# Side-chain edits in a minibinder against a YbaK domain

A leucine on one of the target's strands stood out at this site, where a valine, a tyrosine and a glutamine from the binder converged on it. The target was a YbaK/aminoacyl-tRNA synthetase-associated domain-containing protein from Bacillota, and the binder was a 71-residue minibinder that faced it mainly with helices 2 and 3. All structures and binding changes here were computed by prediction, not measured.

Target sequence: MENLQALLKETNVPFELINHDIEIRTAQEGAAYFKINVGQTAPTLILKTDKGFFALIMSGDRAHVDLDEVARILGCKKVKLAGAREVEKVTGCTVGSVSMVGHNLPCIIDKRLFQYSNIYGGSGKATCTLKINPNALGKLNKIVATLE

Starting binder sequence: MTIREVFEAFVREPDAQLRVYLNQLEELHREEELTDEDLEEFEDEVKIMMGFSNEEARALKEALKKAIKEQ

Co-folded model of the target and the binder:
Amino acid sequence: MENLQALLKETNVPFELINHDIEIRTAQEGAAYFKINVGQTAPTLILKTDKGFFALIMSGDRAHVDLDEVARILGCKKVKLAGAREVEKVTGCTVGSVSMVGHNLPCIIDKRLFQYSNIYGGSGKATCTLKINPNALGKLNKIVATLE
Amino acid sequence: MTIREVFEAFVREPDAQLRVYLNQLEELHREEELTDEDLEEFEDEVKIMMGFSNEEARALKEALKKAIKEQ
Repeated sequence: MENLQALLKETNVPFELINHDIEIRTAQEGAAYFKINVGQTAPTLILKTDKGFFALIMSGDRAHVDLDEVARILGCKKVKLAGAREVEKVTGCTVGSVSMVGHNLPCIIDKRLFQYSNIYGGSGKATCTLKINPNALGKLNKIVATLE
Repeated sequence: MTIREVFEAFVREPDAQLRVYLNQLEELHREEELTDEDLEEFEDEVKIMMGFSNEEARALKEALKKAIKEQ
């Protein structure tokens, strides 16, 4: 994701790319570093389906994702979590640092994220966090569904 | 011990990726569709996702197999 900053600037949305000395790979690590509620973190997971790959941007405090429900929402026969190697192949990012934007995948957004004016998520690098308004994600990603 | 309880003994605060993976395994088990192949994939995935050693990943897999058998 070398052109992430260019993409964000081109879209003309408020954002912040925050560089930090420590590697952040989990929602708990991010919440501790930024001293925020873990729910305000926004990890991006990659789902593998019979209709291709999807990005799921979920709140860090969501304990359970019903994959059968996701399949029904997407109109897919089967949905599973993409393997770590598949994530790298499809996104160019390692698990734990998948960028919220720039992956060019259809996206599912967790409705819980909209309670925050800014969310903190992956940028493609473990030493960089993207802080952005969740409403701006619709301008940056193809949003195909929301997760209730 | 349930699948979730076994998992929580190895990983105190799993990240979002691992939590969803566990949800997936629980659903497969509940529907009686969990296979040995799924468990082999799990072992490889936890090594990658969590930096588990071969020993740690194998120990978790064996604990899961035992929990599944006892249910």

Each candidate made one edit to the working design, meaning the best binder up to that point.

## Candidate 1: p.Ile48Phe

With p.Ile48Phe in helix 3, predicted affinity fell. The isoleucine had rested against the target's Ala84, whereas the phenylalanine variant could not be placed reliably. A rigid ring may have been too bulky here, and isoleucine stayed.

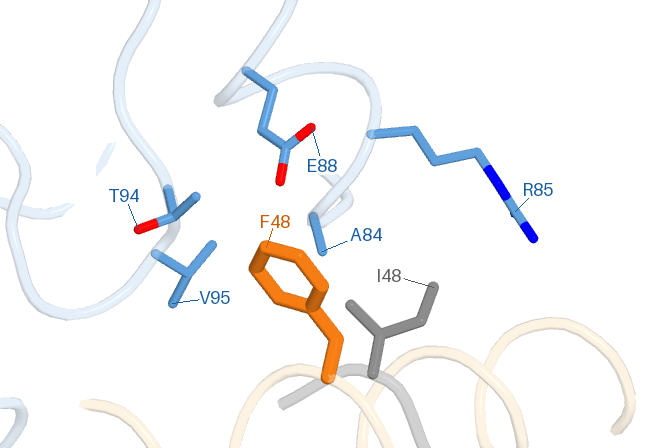
The p.Ile48Phe edit, with the old side chain in gray, the new one in orange, and target residues including Ala84 and Val95 in blue. Each close-up shows one of several predicted models, with close polar atoms joined by dashes; only those that persist from model to model count as bonds in the text.

## Candidate 2: p.Gln24Ile

The helix 2 edit p.Gln24Ile lowered predicted affinity. Glutamine had touched the target's Leu67 and Lys80 and hydrogen-bonded to its Leu81 backbone. An isoleucine side chain cannot form that bond, which may be why no dependable binding mode emerged. The edit was dropped.

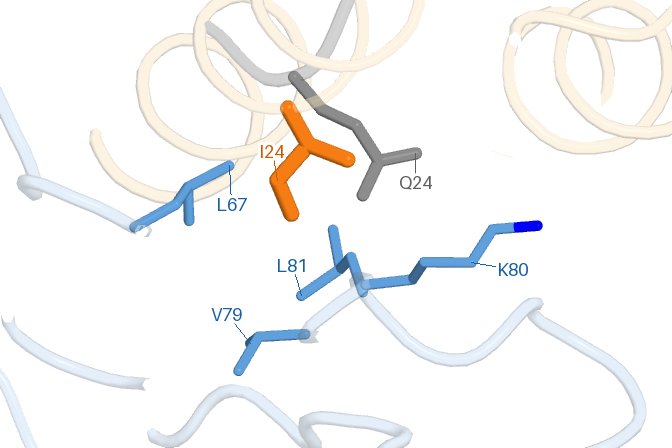
The p.Gln24Ile edit beside target residues Leu67, Val79, Lys80 and Leu81.

## Candidate 3: p.Glu41Asp

After p.Glu41Asp in helix 3, predicted affinity rose. Glutamate had formed a salt bridge with the target's Lys80, while the shorter aspartate lay against its Gly83. Elsewhere, binder Gln17 gained contact with target Pro43, and binder Gln24 with target Leu81. Better seating of helix 2 may have outweighed the lost salt bridge. This became the working design.

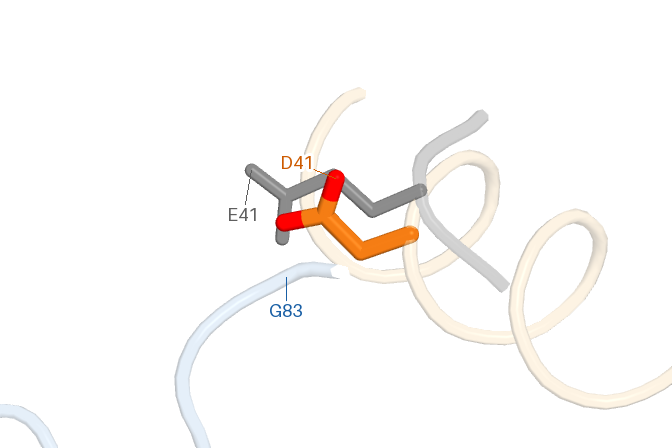
The p.Glu41Asp edit near target Gly83, with the old binder laid onto the new pose.

## Candidate 4: p.Gln24Arg

The p.Gln24Arg edit sent predicted affinity sharply down. Glutamine had nestled among the target's Leu67, Lys80 and Leu81, but arginine left the binder's placement uncertain. Its extra length and a positive charge near that lysine were plausible causes. Glutamine was retained.

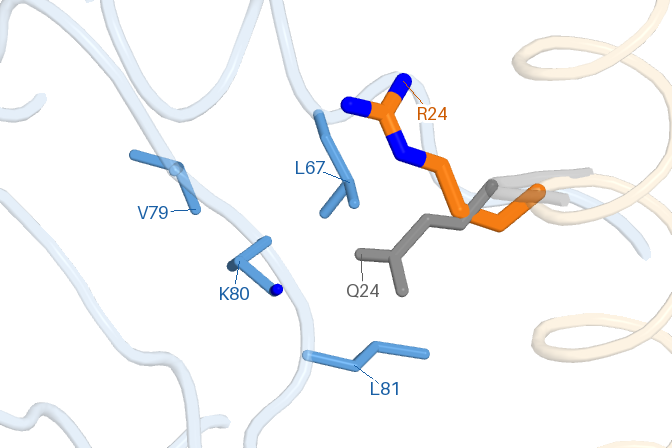
The p.Gln24Arg edit with target residues Leu67, Lys80 and Leu81.

## Candidate 5: p.Val20Phe

With p.Val20Phe in helix 2, predicted affinity declined. Valine had occupied a hydrophobic patch formed by the target's Leu45, Met58, Val65 and Leu81. Phenylalanine kept those partners and also reached target Leu47, Leu56 and Leu67, while binder Glu27 and Met49 gained contacts too. The added packing did not explain the decline, though the ring may have crowded the patch. Valine stayed.

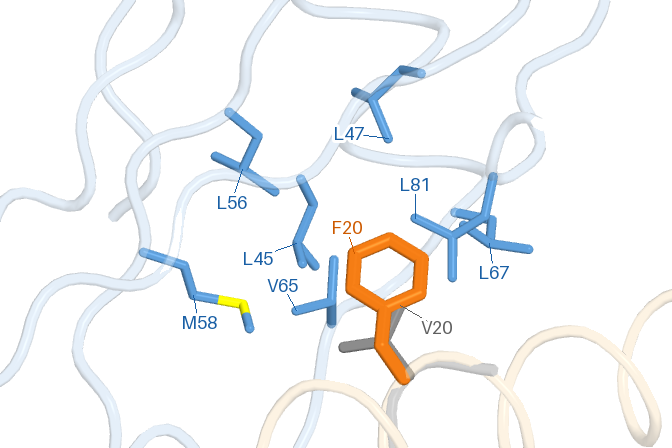
The p.Val20Phe edit among target residues including Leu45, Met58, Val65 and Leu81.

## Candidate 6: p.Met49His

The helix 3 edit p.Met49His brought a large fall in predicted affinity. Methionine had leaned on the target's Thr26 in the working design, and histidine yielded no trustworthy complex. A polar ring was probably a poor substitute for a flexible, nonpolar chain, and it was not kept.

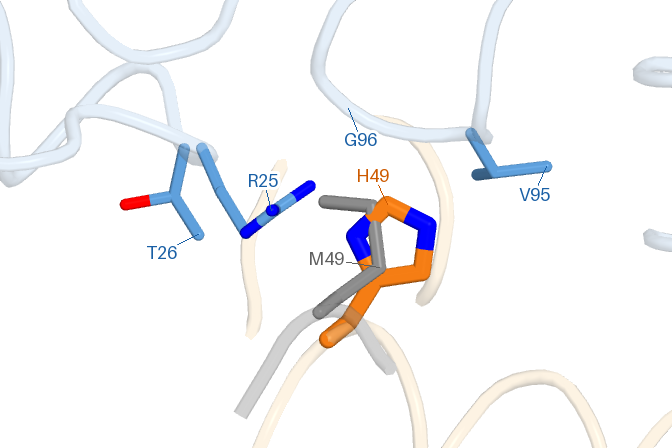
The p.Met49His edit near target residues Arg25, Thr26, Val95 and Gly96.

## Candidate 7: p.Arg19Gln

After p.Arg19Gln in helix 2, predicted affinity was essentially unchanged. Arginine had hydrogen-bonded to the backbone of target Arg62, whereas glutamine only grazed target Ala63. That bond apparently contributed little on balance. With nothing gained, the working design kept arginine.

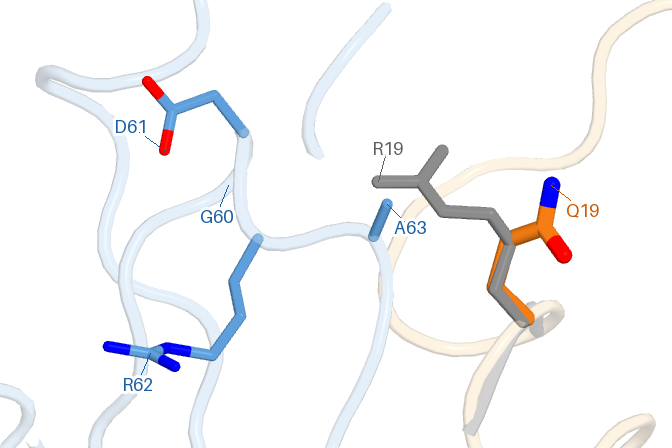
The p.Arg19Gln edit beside target residues Gly60, Asp61, Arg62 and Ala63.

## Candidate 8: p.Gln24Ile

When p.Gln24Ile was made on the binder carrying Asp41, predicted affinity fell steeply. Glutamine's packing and its bond to the target's Leu81 backbone again gave way to an unresolved binding mode. Failure in both backgrounds suggested that hydrophobicity could not replace the amide, and the edit was discarded.

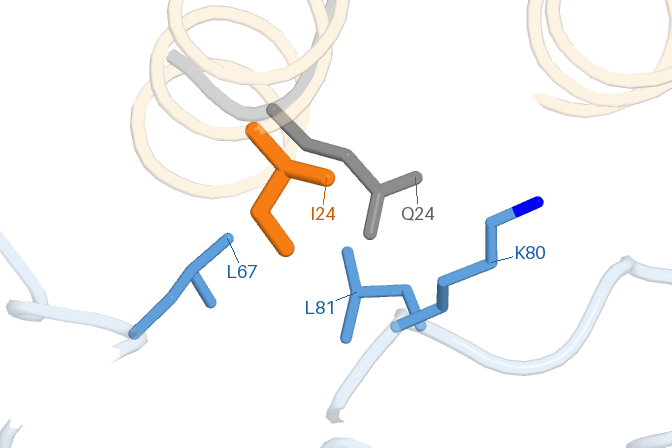
The p.Gln24Ile edit with target residues Leu67, Lys80 and Leu81.

## Candidate 9: p.Glu31Arg

The charge reversal p.Glu31Arg in helix 2 raised predicted affinity. Glutamate had sat close to the target's Asp68, putting like charges together, and arginine formed a salt bridge with that same residue. Turning repulsion into attraction was the likely benefit. Arg31 joined Asp41 in the working design.

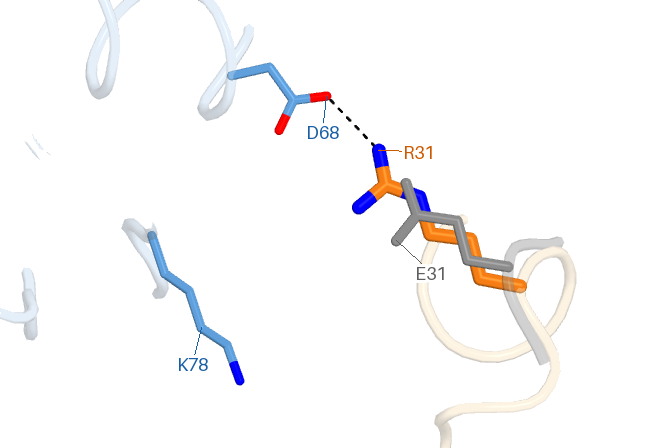
The p.Glu31Arg edit with target residues Asp68 and Lys78.

## Candidate 10: p.Ala16Tyr

With p.Ala16Tyr in helix 2, predicted affinity dropped heavily. Alanine had fitted against Gly60 in a target loop, and the tyrosine variant found no convincing placement. So close an approach to the target's backbone probably left no room for a ring. Alanine remained.

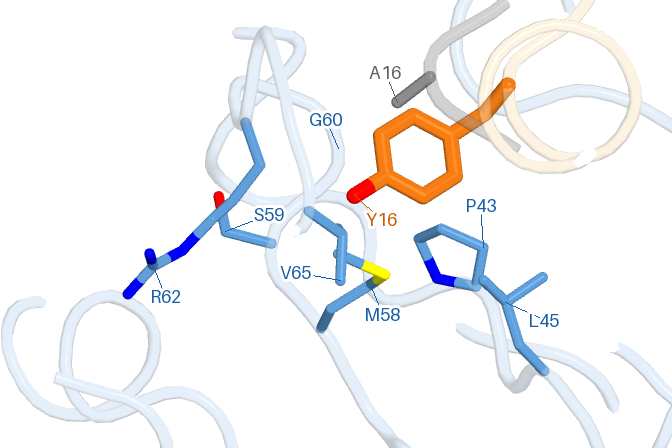
The p.Ala16Tyr edit among target residues including Pro43, Met58, Gly60 and Arg62.

## Candidate 11: p.Gln24Glu

The p.Gln24Glu edit produced a large fall in predicted affinity. Glutamate kept the contact with target Lys80 and a hydrogen bond to the Leu81 backbone, but stopped packing against target Leu67 and Leu81. The binder shifted, and its Asp15 lost contact with the target's Ala27 and Gln28. New contacts with target Met58 and His64 evidently did not compensate.

Glutamate has nearly the shape of glutamine, so the cost of placing a charge beside leucines was a reasonable explanation. Taken with isoleucine and arginine, this pointed to a need for a neutral, polar side chain. Glutamine stayed.

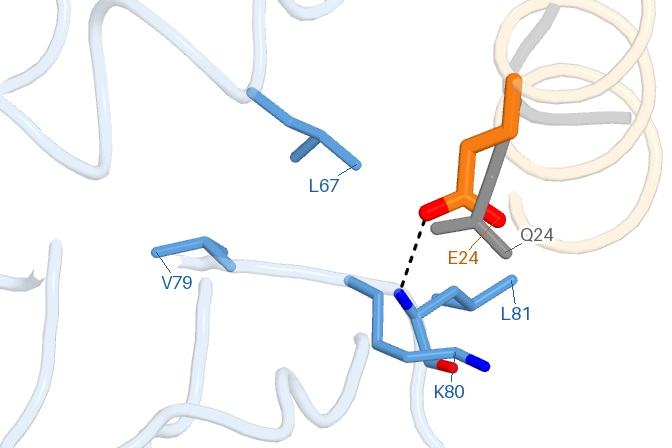
The p.Gln24Glu edit beside target residues Leu67, Val79, Lys80 and Leu81.

## Candidate 12: p.Met49Asp

Following p.Met49Asp, predicted affinity fell. Methionine had touched the target's Thr26, while aspartate met its Val95 in a shifted complex. Binder Ala16 and Gln17 gained contacts, but binder Asp15 lost its hydrogen bonds to the backbone of target Ala27 and Gln28. As with histidine, a polar group seemed ill suited to methionine's place, and the edit was set aside.

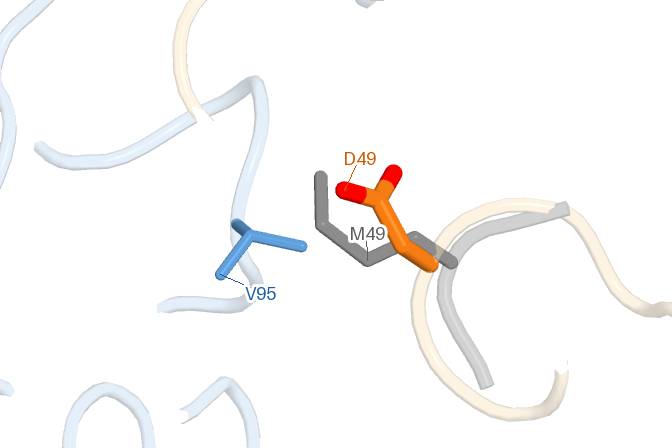
The p.Met49Asp edit near target Val95, with the old binder laid onto the new pose.

## Candidate 13: p.Asp44Glu

The helix 3 edit p.Asp44Glu left predicted affinity about level. Both acids formed a salt bridge with the target's Arg85, and the longer glutamate also touched its Ala84. The charge pairing seemed to tolerate either length. The working design retained aspartate.

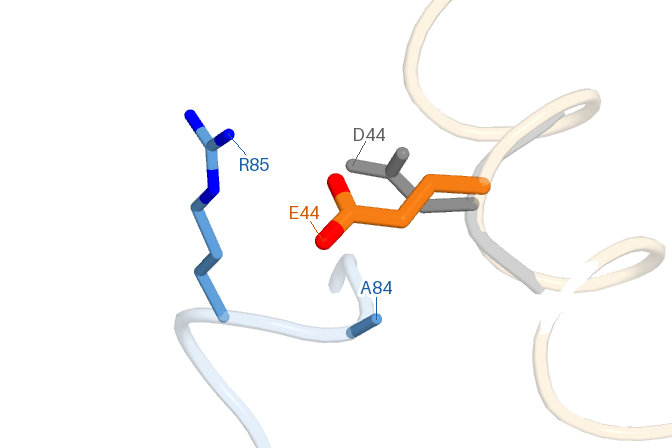
The p.Asp44Glu edit with target residues Ala84 and Arg85.

## Candidate 14: p.Ala16Gln

With p.Ala16Gln, predicted affinity fell sharply. In place of alanine's contact with target Gly60, glutamine reached the target's Pro43 and Met58 and hydrogen-bonded to its Arg62 backbone. The binder moved, however, and its Asp15 lost hold of target Ala27 and Gln28. Like tyrosine, glutamine was probably too large to preserve the original seating, and it was rejected.

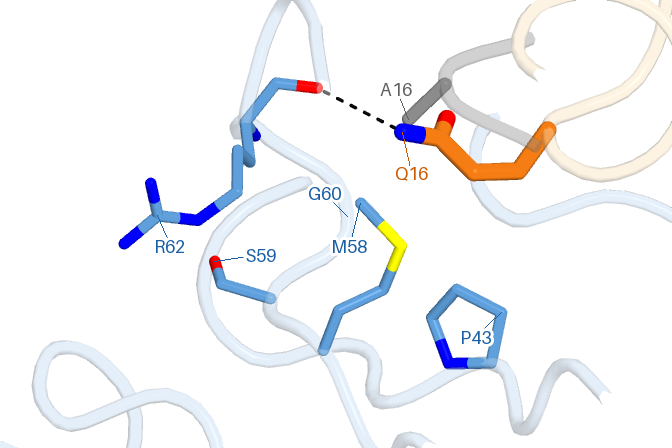
The p.Ala16Gln edit among target residues Pro43, Met58, Ser59, Gly60 and Arg62.

## Candidate 15: p.Tyr21Ile

The p.Tyr21Ile edit in helix 2 lowered predicted affinity. Both side chains lay against the target's Leu81, so the contacts offered no clear reason. A broad aromatic face may have covered the leucine better. Tyrosine was kept.

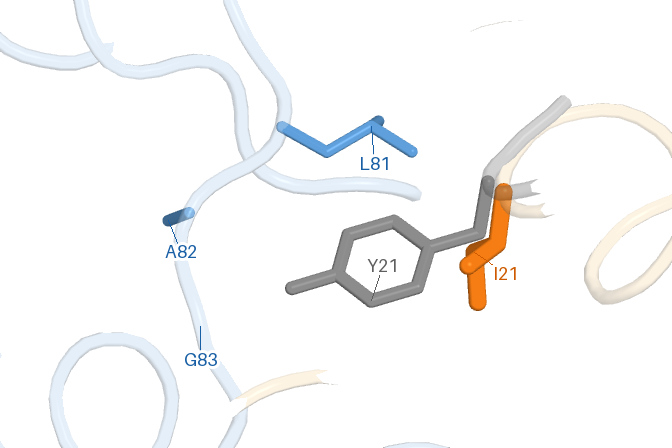
The p.Tyr21Ile edit beside target residues Leu81, Ala82 and Gly83.

## Candidate 16: p.Glu45Val

After p.Glu45Val in helix 3, predicted affinity rose greatly. Glutamate had rested against the target's Val95 in the working design. Valine touched both that residue and target Ala84, and binder Met49 also gained contact with target Val95. A compact hydrophobic group probably suited this nonpolar surface because it avoided the cost of stripping water from a carboxylate. The edit was carried forward.

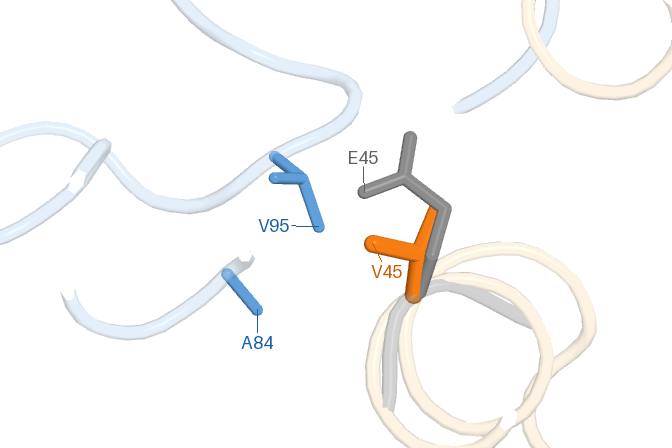
The p.Glu45Val edit with target residues Ala84 and Val95.

## Candidate 17: p.Tyr21Trp

With p.Tyr21Trp, predicted affinity held roughly steady. Tyrosine had covered target Leu81 and, in this working design, hydrogen-bonded to the target's Ala82 backbone. Tryptophan gave up that bond but spread across target Leu81, Ala82 and Gly83, while binder Val45 lost contact with target Ala84. The gains and losses may have cancelled, and tyrosine stayed.

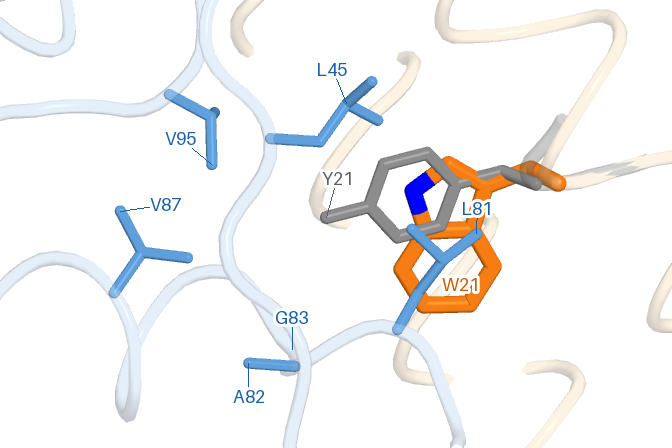
The p.Tyr21Trp edit among target residues including Leu81, Ala82, Gly83 and Val95.

## The combination of p.Glu31Arg, p.Glu41Asp and p.Glu45Val

Candidate 16, which carried these three edits, ranked best overall. Its predicted affinity stood far above that of the starting binder, and its interface was modelled with confidence.

Final binder sequence: MTIREVFEAFVREPDAQLRVYLNQLEELHRREELTDEDLEDFEDVVKIMMGFSNEEARALKEALKKAIKEQ

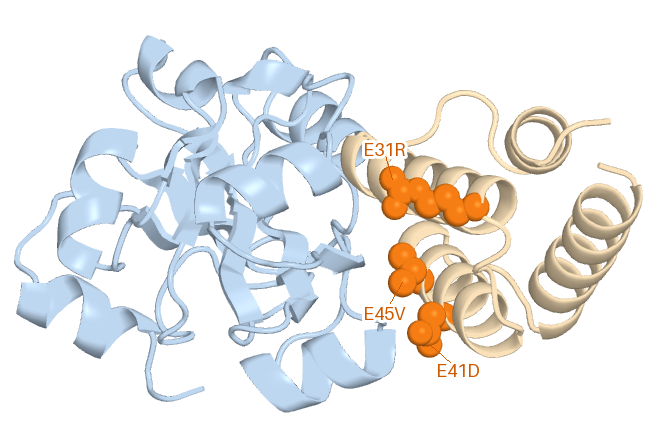
The whole final complex, with the target in pale blue, the binder in pale orange, and side chains that differ from the start as orange spheres.

## What this target wanted from a binder

The predictions favored a closely fitted helix 2. That meant a small alanine at binder position 16 against target Gly60, a valine at 20 in the hydrophobic patch, an aromatic ring at 21 over target Leu81, and a neutral glutamine at 24 bonded to that leucine's backbone. Position 19 was more forgiving. Binder Asp15 lost contacts in each of the shifted, poorer complexes, although no edit tested it directly.

On helix 3, the predictions favored nonpolar side chains around the target's Val95: valine at binder position 45, isoleucine at 48 and methionine at 49. Among the binder's charged positions, they preferred arginine at 31 opposite target Asp68 and the shorter acid at 41, while either acid served at 44 opposite target Arg85.

The changes to avoid, by these predictions, were added bulk at binder positions 16, 20 and 48, a charged or purely hydrophobic residue at 24, an acid at 31 or 45, and a polar residue at 49. Extra contacts alone were a poor guide to predicted affinity, which seemed to depend more on matching each side chain's size and polarity to the surface it faced.